# A minibinder for Laribacter hongkongensis lysozyme

The target is a lysozyme from Laribacter hongkongensis. Its site consists mainly of helices near both ends of its sequence and the adjoining loops, which an 84-residue minibinder meets with two helices.

Target sequence: MNRAIQIIKVCEGLELTAYRCPAGILTIGYGHTGPDVTEGQTITERQADGLLQNDIQRIAVPLADAIERERARQRLPLLTAQSRDALVSLAFNCPAALNWRPTKTDPDGSTLARLLVSEAAPYRAPASERIRREWLRWCYAGGKALPGLKIRRETELDLFFCTR

Starting binder: MKEFKFLTDDGSIKMISEDDEEVDISYYLKDYEQSLQKAKKLEKLLKNKKITEEQRYLAKKLIKKYKEVIKELKEKLEKYKKKQ

Folding the sequences together gives this model.
Amino acid sequence: MNRAIQIIKVCEGLELTAYRCPAGILTIGYGHTGPDVTEGQTITERQADGLLQNDIQRIAVPLADAIERERARQRLPLLTAQSRDALVSLAFNCPAALNWRPTKTDPDGSTLARLLVSEAAPYRAPASERIRREWLRWCYAGGKALPGLKIRRETELDLFFCTR
Amino acid sequence: MKEFKFLTDDGSIKMISEDDEEVDISYYLKDYEQSLQKAKKLEKLLKNKKITEEQRYLAKKLIKKYKEVIKELKEKLEKYKKKQ
């Protein structure tokens, strides 16, 4: 079973009726957002599973793949399968965390993402300590630290480093 | 707890005033309701026999955290209510 899906399902929870997340964004299913979500919308559990699979394949997987492609371009060692699952889980929740290039809202790009595409030995100190520190910084939504996000990031890091 | 500092998704830091008079009460009410909803969903999930032991462990950690947050928010809301 995909370890990213297991984390996402617990952390996003299942909601069959549209609701607003802490950032104020209309959400349904397992954290699904988008213009297809309307006030009062209801879906089935099967539809929620379909939305989750589509969101992972459309959004999270390409971002994890971009990290691995950039590492390959720089002739860096492959990340483990477990590390890839951690990237997918992070990207699903925080897509910007895996973007190392400047954007309008993040002119420096993600420091975590830059570490991931440049560190040849990500599993050893000091790189591992830097990656952990920067990963844990991604615990905010809507300008506010959210209570469960640190636990979610720690769970992803345990997966990334294969320590649980 | 009079002052909060936040690191936003874009890396910026926001500060909330230490003075209760200027605190936006809707901020606390929103957080309280969302934390309650998160805890309720996680408790429902723990009743599902098909989840993995790793999912159960994670759910229990999150429930404990959300219950702590709910308690803190409830206390802050009661303190603000008394000042009115």
């Amino acid at each position: 079973m995909n370890r990213a899906i297991q984390i996402i399902k617990v952390c996003e929870g299942l909601e069959l009726t549209a609701y607003r997340c802490p950032a104020g964004i209309l959400t349904i299913g397992y954290g699904h957002t988008g213009p297809d979500v309307t006030e009062g919308q209801t879906i089935t559990e099967r539809q929620a599973d379909g939305l989750l699979q589509n969101d992972i394949q459309r959004i999270a997987v390409p971002l994890a793949d971009a990290i691995e492609r950039e590492r390959a371009r720089q002739r860096l060692p492959l990340l483990t399968a477990q590390s890839r699952d951690a990237l997918v889980s992070l990207a699903f929740n925080c897509p910007a965390a895996l973007n190392w290039r400047p954007t309008k809202t993040d002119p420096d790009g993600s420091t975590l993402a830059r570490l991931l595409v440049s560190e040849a030995a990500p599993y050893r100190a000091p790189a591992s300590e830097r990656i952990r520190r920067e990963w844990l910084r991604w615990c905010y939504a809507g300008g506010k630290a959210l209570p469960g996000l640190k636990i979610r990031r720690e769970t992803e890091l345990d997966l990334f480093f294969c320590t649980r | 707890m009079k002052e909060f500092k936040f690191l936003t998704d874009d890396g910026s830091i926001k500060m909330i005033s230490e003075d209760d008079e200027e605190v936006d009460i809707s901020y606390y009410l929103k957080d309280y309701e969302q934390s309650l909803q998160k805890a309720k969903k996680l408790e429902k999930l723990l009743k599902n026999k098909k989840i993995t032991e790793e999912q159960r462990y994670l759910a229990k950690k999150l429930i404990k955290k959300y219950k702590e947050v709910i308690k803190e928010l409830k206390e802050k809301l009661e303190k603000y209510k008394k000042k009115q």

The structures are computed, and each change's effect is inferred from the predicted interface rather than measured. All edits are to the binder. Each step is made on and compared with the reference, the best design so far.

## The rim of the site

Q: What does Asp9Gly/Lys41Arg do? Binder loop residue Asp9 has no steady contact, and Lys41, in the first helix, grazes target Leu14 and Glu15.

A: Predicted binding hardly changes, so the start remains the reference. Arg41 forms a salt bridge with target Glu15, without evident net benefit.

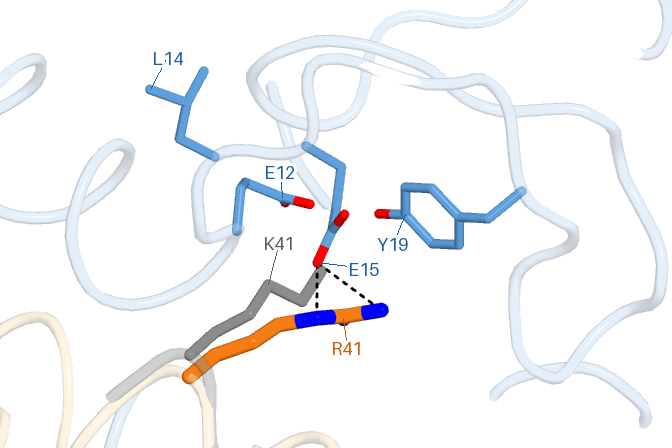
Lys41Arg near target Leu14 and Glu15, with the old side chain gray, the new one orange and target residues blue. Dashes in these pictures mark polar contacts in a single prediction; the discussion ignores those that don't recur across predictions.

Q: What about Asp9Ala/Gln34Glu, where first-helix Gln34 brushes target Pro22?

A: Binding is predicted to stay about level, and neither edit is kept. Glu34 rests against target Pro22 and pairs with Lys144, but an exposed salt bridge may add little.

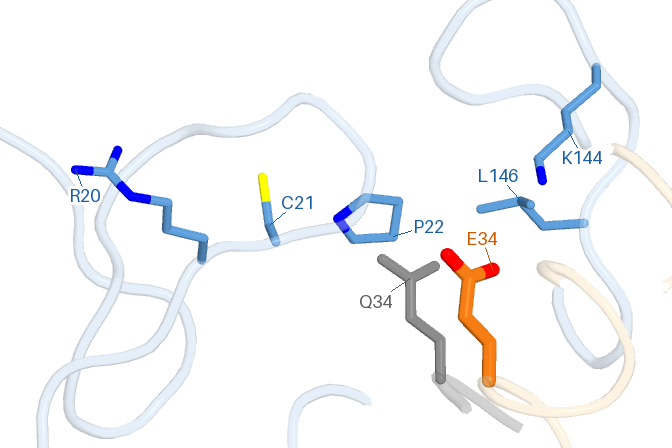
Gln34Glu near target Pro22 and Lys144.

Q: How does Asp31Trp/Lys65Leu fare? First-helix Asp31 pairs with target Lys144, and second-helix Lys65 lies against target Pro147 and Ile151.

A: It is predicted to weaken binding and is dropped. Leu65 keeps the same partners, while Trp31 meets target Lys144 and Leu146. The pose shifts, perhaps to accommodate the bulky ring.

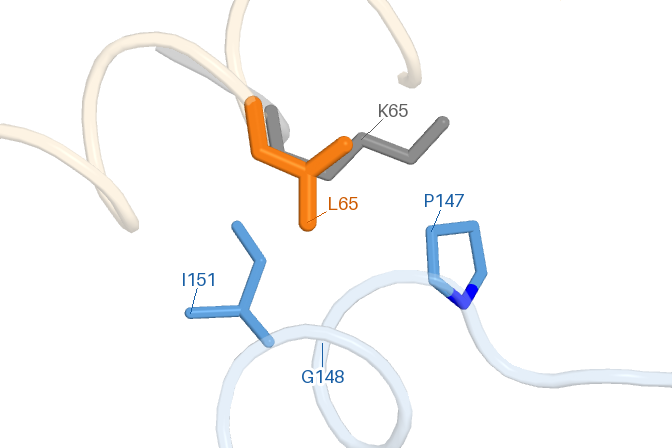
Lys65Leu near target Pro147 and Ile151.

## The second helix and its neighbors

Q: What follows from Gln55Ile/Tyr57Ile/Ala59Gly? Gln55 hydrogen-bonds to the backbone of target Gln6 and touches Val10, Tyr57 meets target Arg164, and Ala59 grazes target Val10.

A: Binding is predicted to weaken greatly, so the reference stands. Ile55 touches only target Gln6, and the other two lose contact. Glycine may also destabilize the helix.

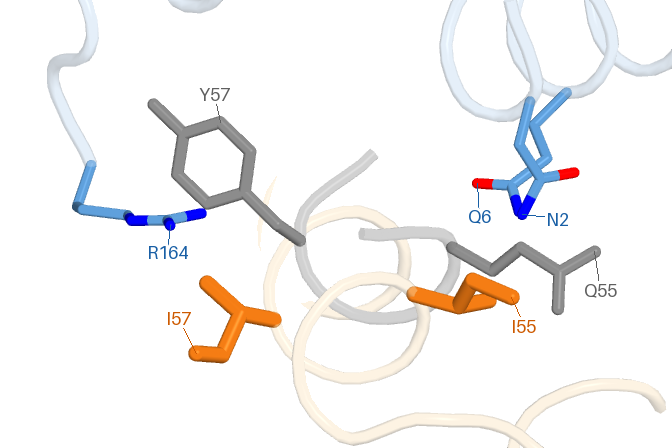
Gln55Ile/Tyr57Ile near target Gln6 and Arg164, with the old binder overlaid on the new pose.

Q: And Gln34His/Tyr57Phe, at the positions facing target Pro22 and Arg164?

A: Predicted binding is much the same, and the edits are left behind. His34 settles against target Pro22, while Phe57 loses target Arg164, suggesting that contact is dispensable.

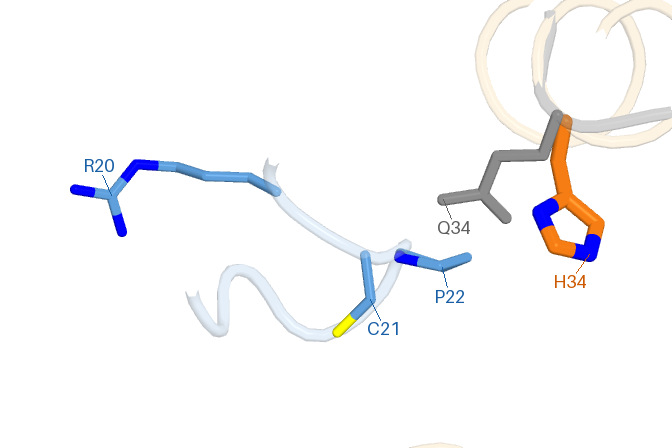
Gln34His near target Pro22.

Q: What does Asp10Glu/Leu58Glu do? Binder loop residue Asp10 has no steady partner, while Leu58 sits among target Ile7, Val10, Cys11 and Thr155.

A: This step is predicted to weaken binding sharply and is discarded. Glu58 keeps target Ile7 and pairs with Arg3 but leaves the rest of the patch. A charge probably suits this largely nonpolar surface poorly.

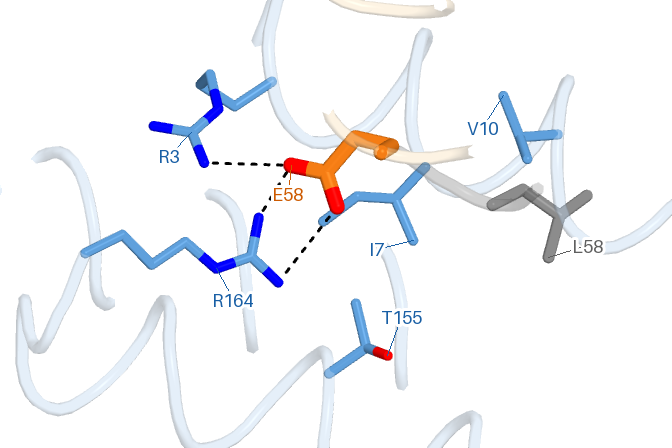
Leu58Glu near target Arg3, Ile7 and Val10, with the old binder overlaid on the new pose.

Q: What comes of Tyr57Glu/Lys65Trp? Tyr57 touches target Arg164, and Lys65 touches target Pro147 and Ile151.

A: The pair is predicted to weaken binding greatly and is not kept. Glu57 finds no partner. Trp65 adds target Gly148, but binder Leu62 loses it and binder Val69 leaves target Pro147, suggesting crowding.

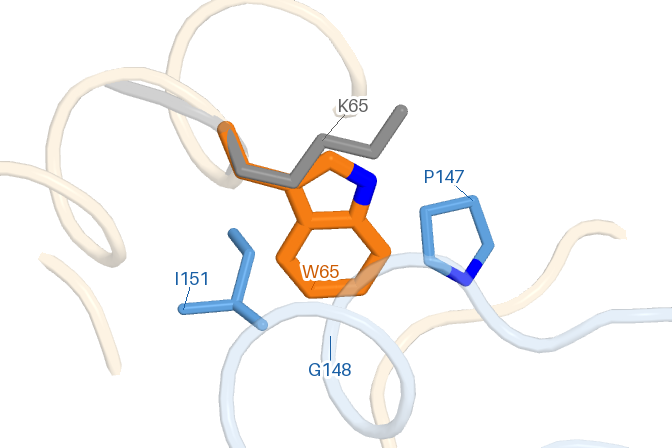
Lys65Trp near target Pro147, Gly148 and Ile151.

Q: How about Leu58Met/Lys61Gln/Tyr66Phe? The old residues contact the target's Val10 patch, Ile151 and Pro147, respectively.

A: Though conservative, these edits are predicted to weaken binding greatly, and the reference stays. Met58 keeps its partners, Gln61 only skims target Ile151, and Phe66 moves to target Gly148. The contacts do not explain so large a loss.

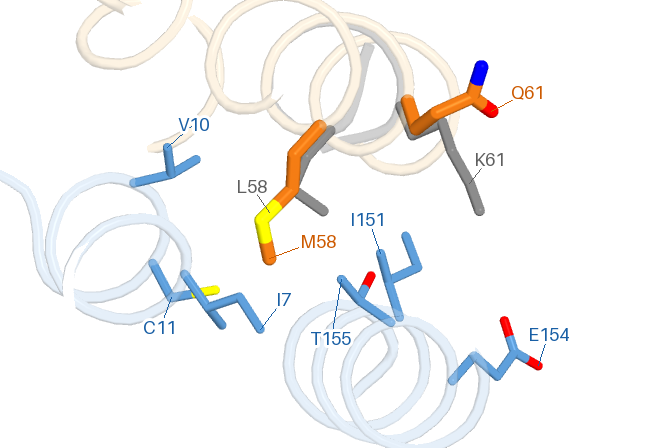
Leu58Met/Lys61Gln near target Val10, Ile151 and Thr155.

## Where both helices meet the target

Q: What does Asp31Ile/Lys41Arg/Gln55Met bring? Asp31 pairs with target Lys144, Lys41 grazes target Leu14 and Glu15, and Gln55 contacts target Gln6 and Val10.

A: It is predicted to strengthen binding and becomes the reference. Ile31 lies against target Pro147, and Arg41 touches target Gly13 and pairs with Glu15. Met55 keeps its neighbors without the hydrogen bond, and binder Leu42 reaches target Val10. Added nonpolar packing may explain the gain, though no edit is isolated.

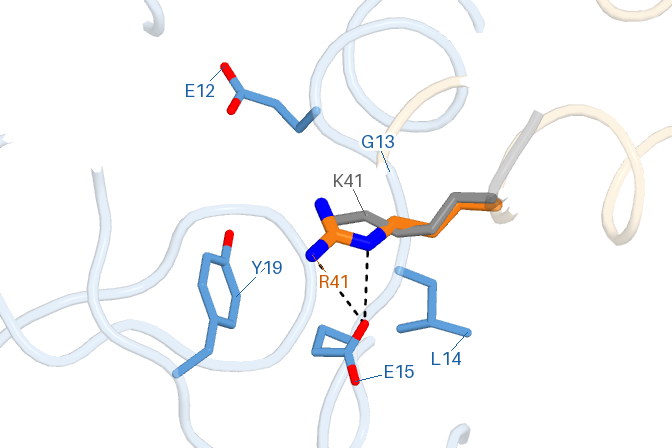
Lys41Arg near target Gly13 and Glu15.

Q: What about Asp9Gly/Leu62Gln? Asp9 has no steady partner, while second-helix Leu62 touches target Cys11, Gly148 and Ile151.

A: Binding is predicted to strengthen, and both edits carry forward. Gln62 keeps target Ile151 and hydrogen-bonds to Thr155. In the shifted pose, binder Arg41 trades its salt bridge for hydrogen bonds to the backbone of target Val10 and Cys11. These directional bonds plausibly seat the helices better.

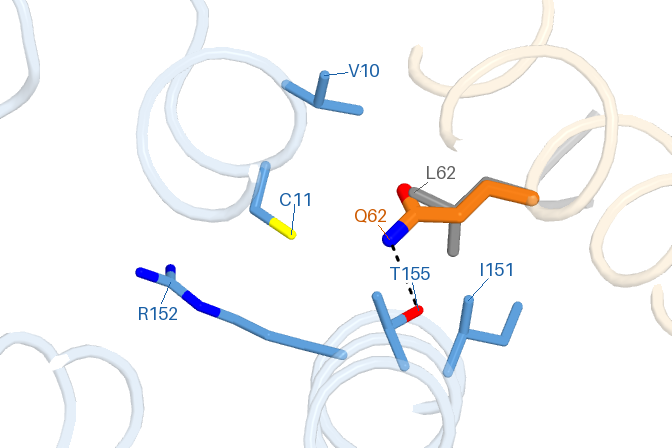
Leu62Gln near target Ile151 and Thr155, with the old binder overlaid on the new pose.

Q: How does Asp24Glu/Leu45Tyr fare? In the first helix, Asp24 brushes target Lys144 and Leu45 rests on target Val10.

A: The step is predicted to weaken binding severely and is dropped. Glu24 pairs with target Lys144 and Tyr45 still touches target Val10, but binder Arg41 loses its bonds to the target backbone. The larger ring may displace it.

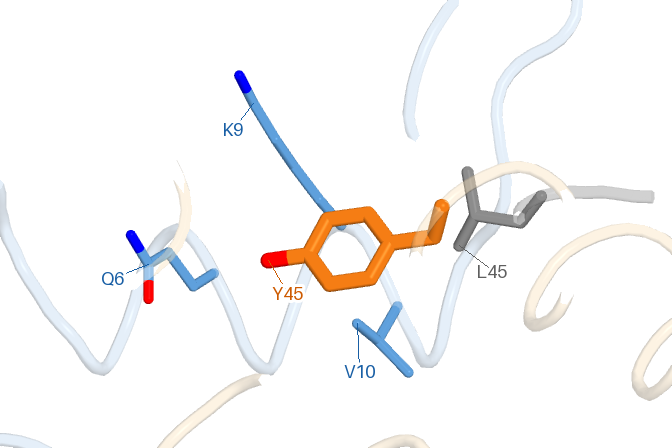
Leu45Tyr near target Gln6, Lys9 and Val10.

Q: What follows from Lys38Asp/Leu58Ile? First-helix Lys38 grazes target Cys11, and Leu58 now touches target Ile7 and Val10.

A: Together they are predicted to strengthen binding, giving a new reference. Asp38 has no steady contact, Ile58 adds target Thr155, and binder Glu54 hydrogen-bonds to target Gln6. Isoleucine's branching may fit better, though the charge reversal could contribute.

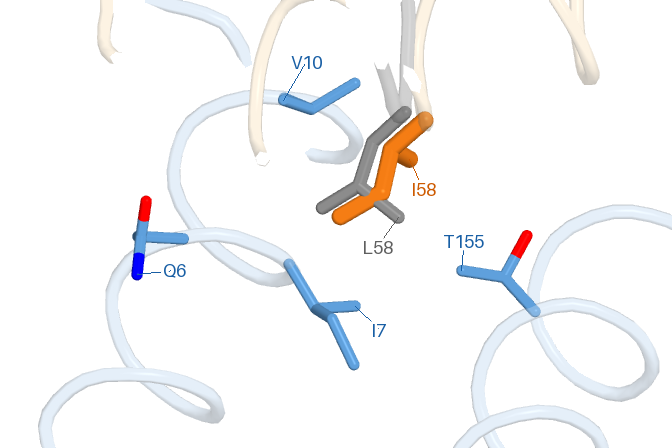
Leu58Ile near target Ile7, Val10 and Thr155.

Q: And Phe4Tyr/Gln62Arg? Binder loop residue Phe4 has no steady contact, while Gln62 touches target Ile151 and bonds to Thr155.

A: This is predicted to weaken binding, so the reference holds. Tyr4 reaches target Arg137 and Trp138. Arg62 touches target Cys11 and Ile151 but lacks the Thr155 hydrogen bond, a loss that may outweigh the new contacts.

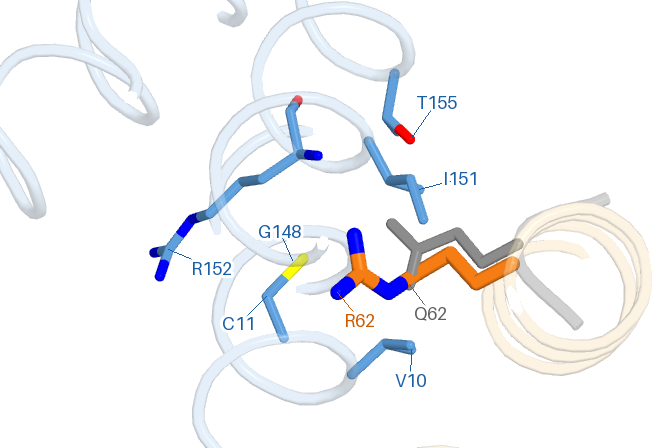
Gln62Arg near target Cys11, Ile151 and Thr155.

## Loops and flanks

Q: What does Met15Glu/Leu29Ile do? Neither Met15, in a binder loop, nor first-helix Leu29 steadily touches the target.

A: Predicted binding is essentially unchanged, and neither edit is kept. The new residues also lack steady contacts, which probably explains this.

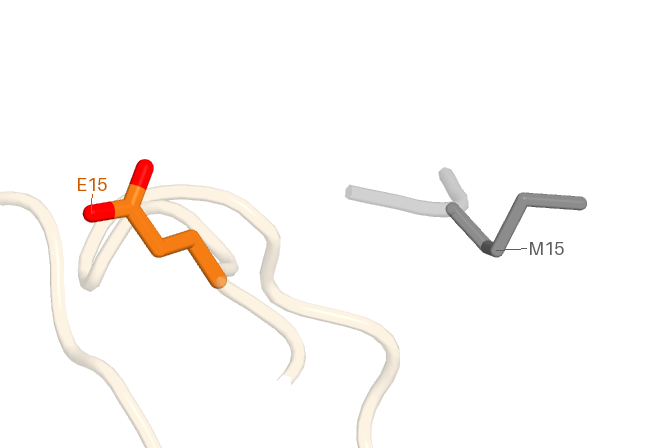
Met15Glu, with the old binder overlaid on the new pose and no target residue near enough to draw.

Q: What comes of Thr8Asn/Tyr27Ser? Binder loop residue Thr8 has no steady partner, while first-helix Tyr27 touches target Lys144 and hydrogen-bonds to the Ala145 backbone.

A: Binding is predicted to remain similar, and the reference stays. Asn8 grazes target Trp138, and Ser27 only skims target Lys144. Binder Ile31 gains target Leu146, perhaps compensating.

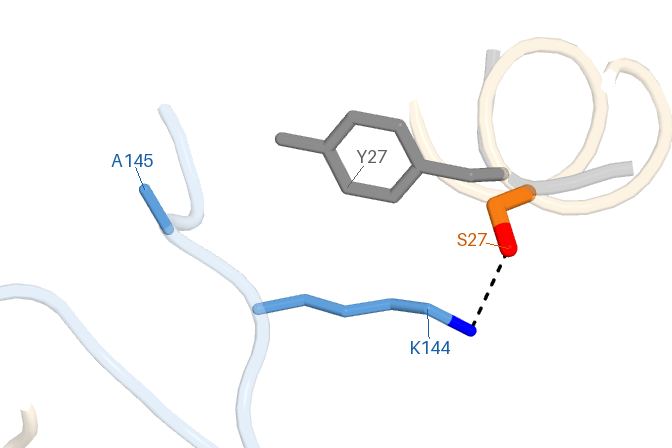
Tyr27Ser near target Lys144 and Ala145.

Q: How about Glu54Asp/Tyr66Met/Leu77Ile, in the second helix? Glu54 pairs with target Arg3 and bonds to Gln6, Tyr66 covers target Gly148 and Ile151, and Leu77 has no steady contact.

A: These edits are predicted to weaken binding and are dropped. Asp54 pairs with target Arg3 and Arg164 but loses the Gln6 hydrogen bond, and Met66 loses target Gly148. The smaller side chains may fit less closely.

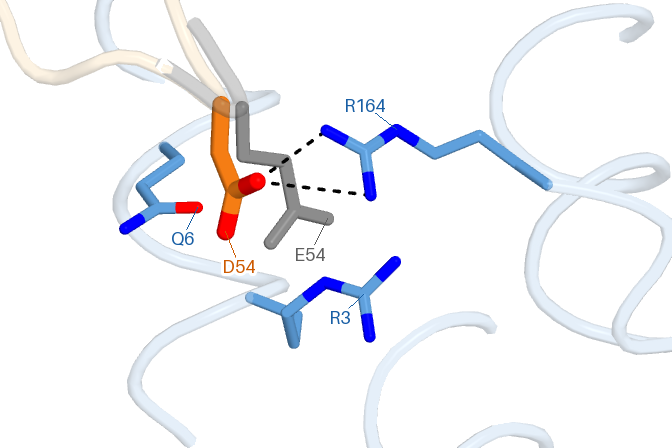
Glu54Asp near target Arg3, Gln6 and Arg164.

## The whole interface

The best design carries Asp9Gly/Asp31Ile/Lys38Asp/Lys41Arg/Gln55Met/Leu58Ile/Leu62Gln and is predicted to bind far more strongly than the start, with a confidently modelled interface.

Final binder: MKEFKFLTGDGSIKMISEDDEEVDISYYLKIYEQSLQDAKRLEKLLKNKKITEEMRYIAKKQIKKYKEVIKELKEKLEKYKKKQ

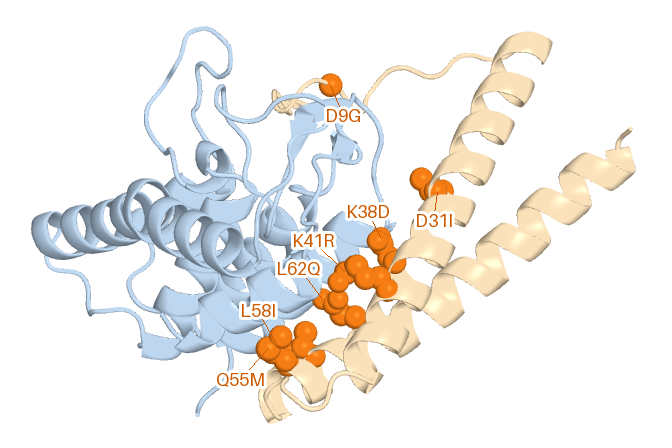
The final complex, with the target pale blue, the binder pale orange and side chains that differ from the start as orange spheres.

The predictions favor nonpolar side chains around target Val10, supplied by binder Leu45, Met55 and Ile58. Binder Ile31, Tyr66 and Val69 cover a second patch at target Pro147, Gly148 and Ile151.

They also favor well-placed polar groups: binder Arg41 bonding to the backbone of target Val10 and Cys11, binder Gln62 to target Thr155, and binder Glu54 to target Arg3 and Gln6. Binder Lys61 and Lys65 complement target Asp158 and Glu154.

The predictions argue against a charge at binder position 58, large rings at 45 or 65, arginine at 62 and glycine within the second helix. Each of these came with other edits, so the warnings are inferences. Extra salt bridges at the rim bring no dependable gain in predicted binding.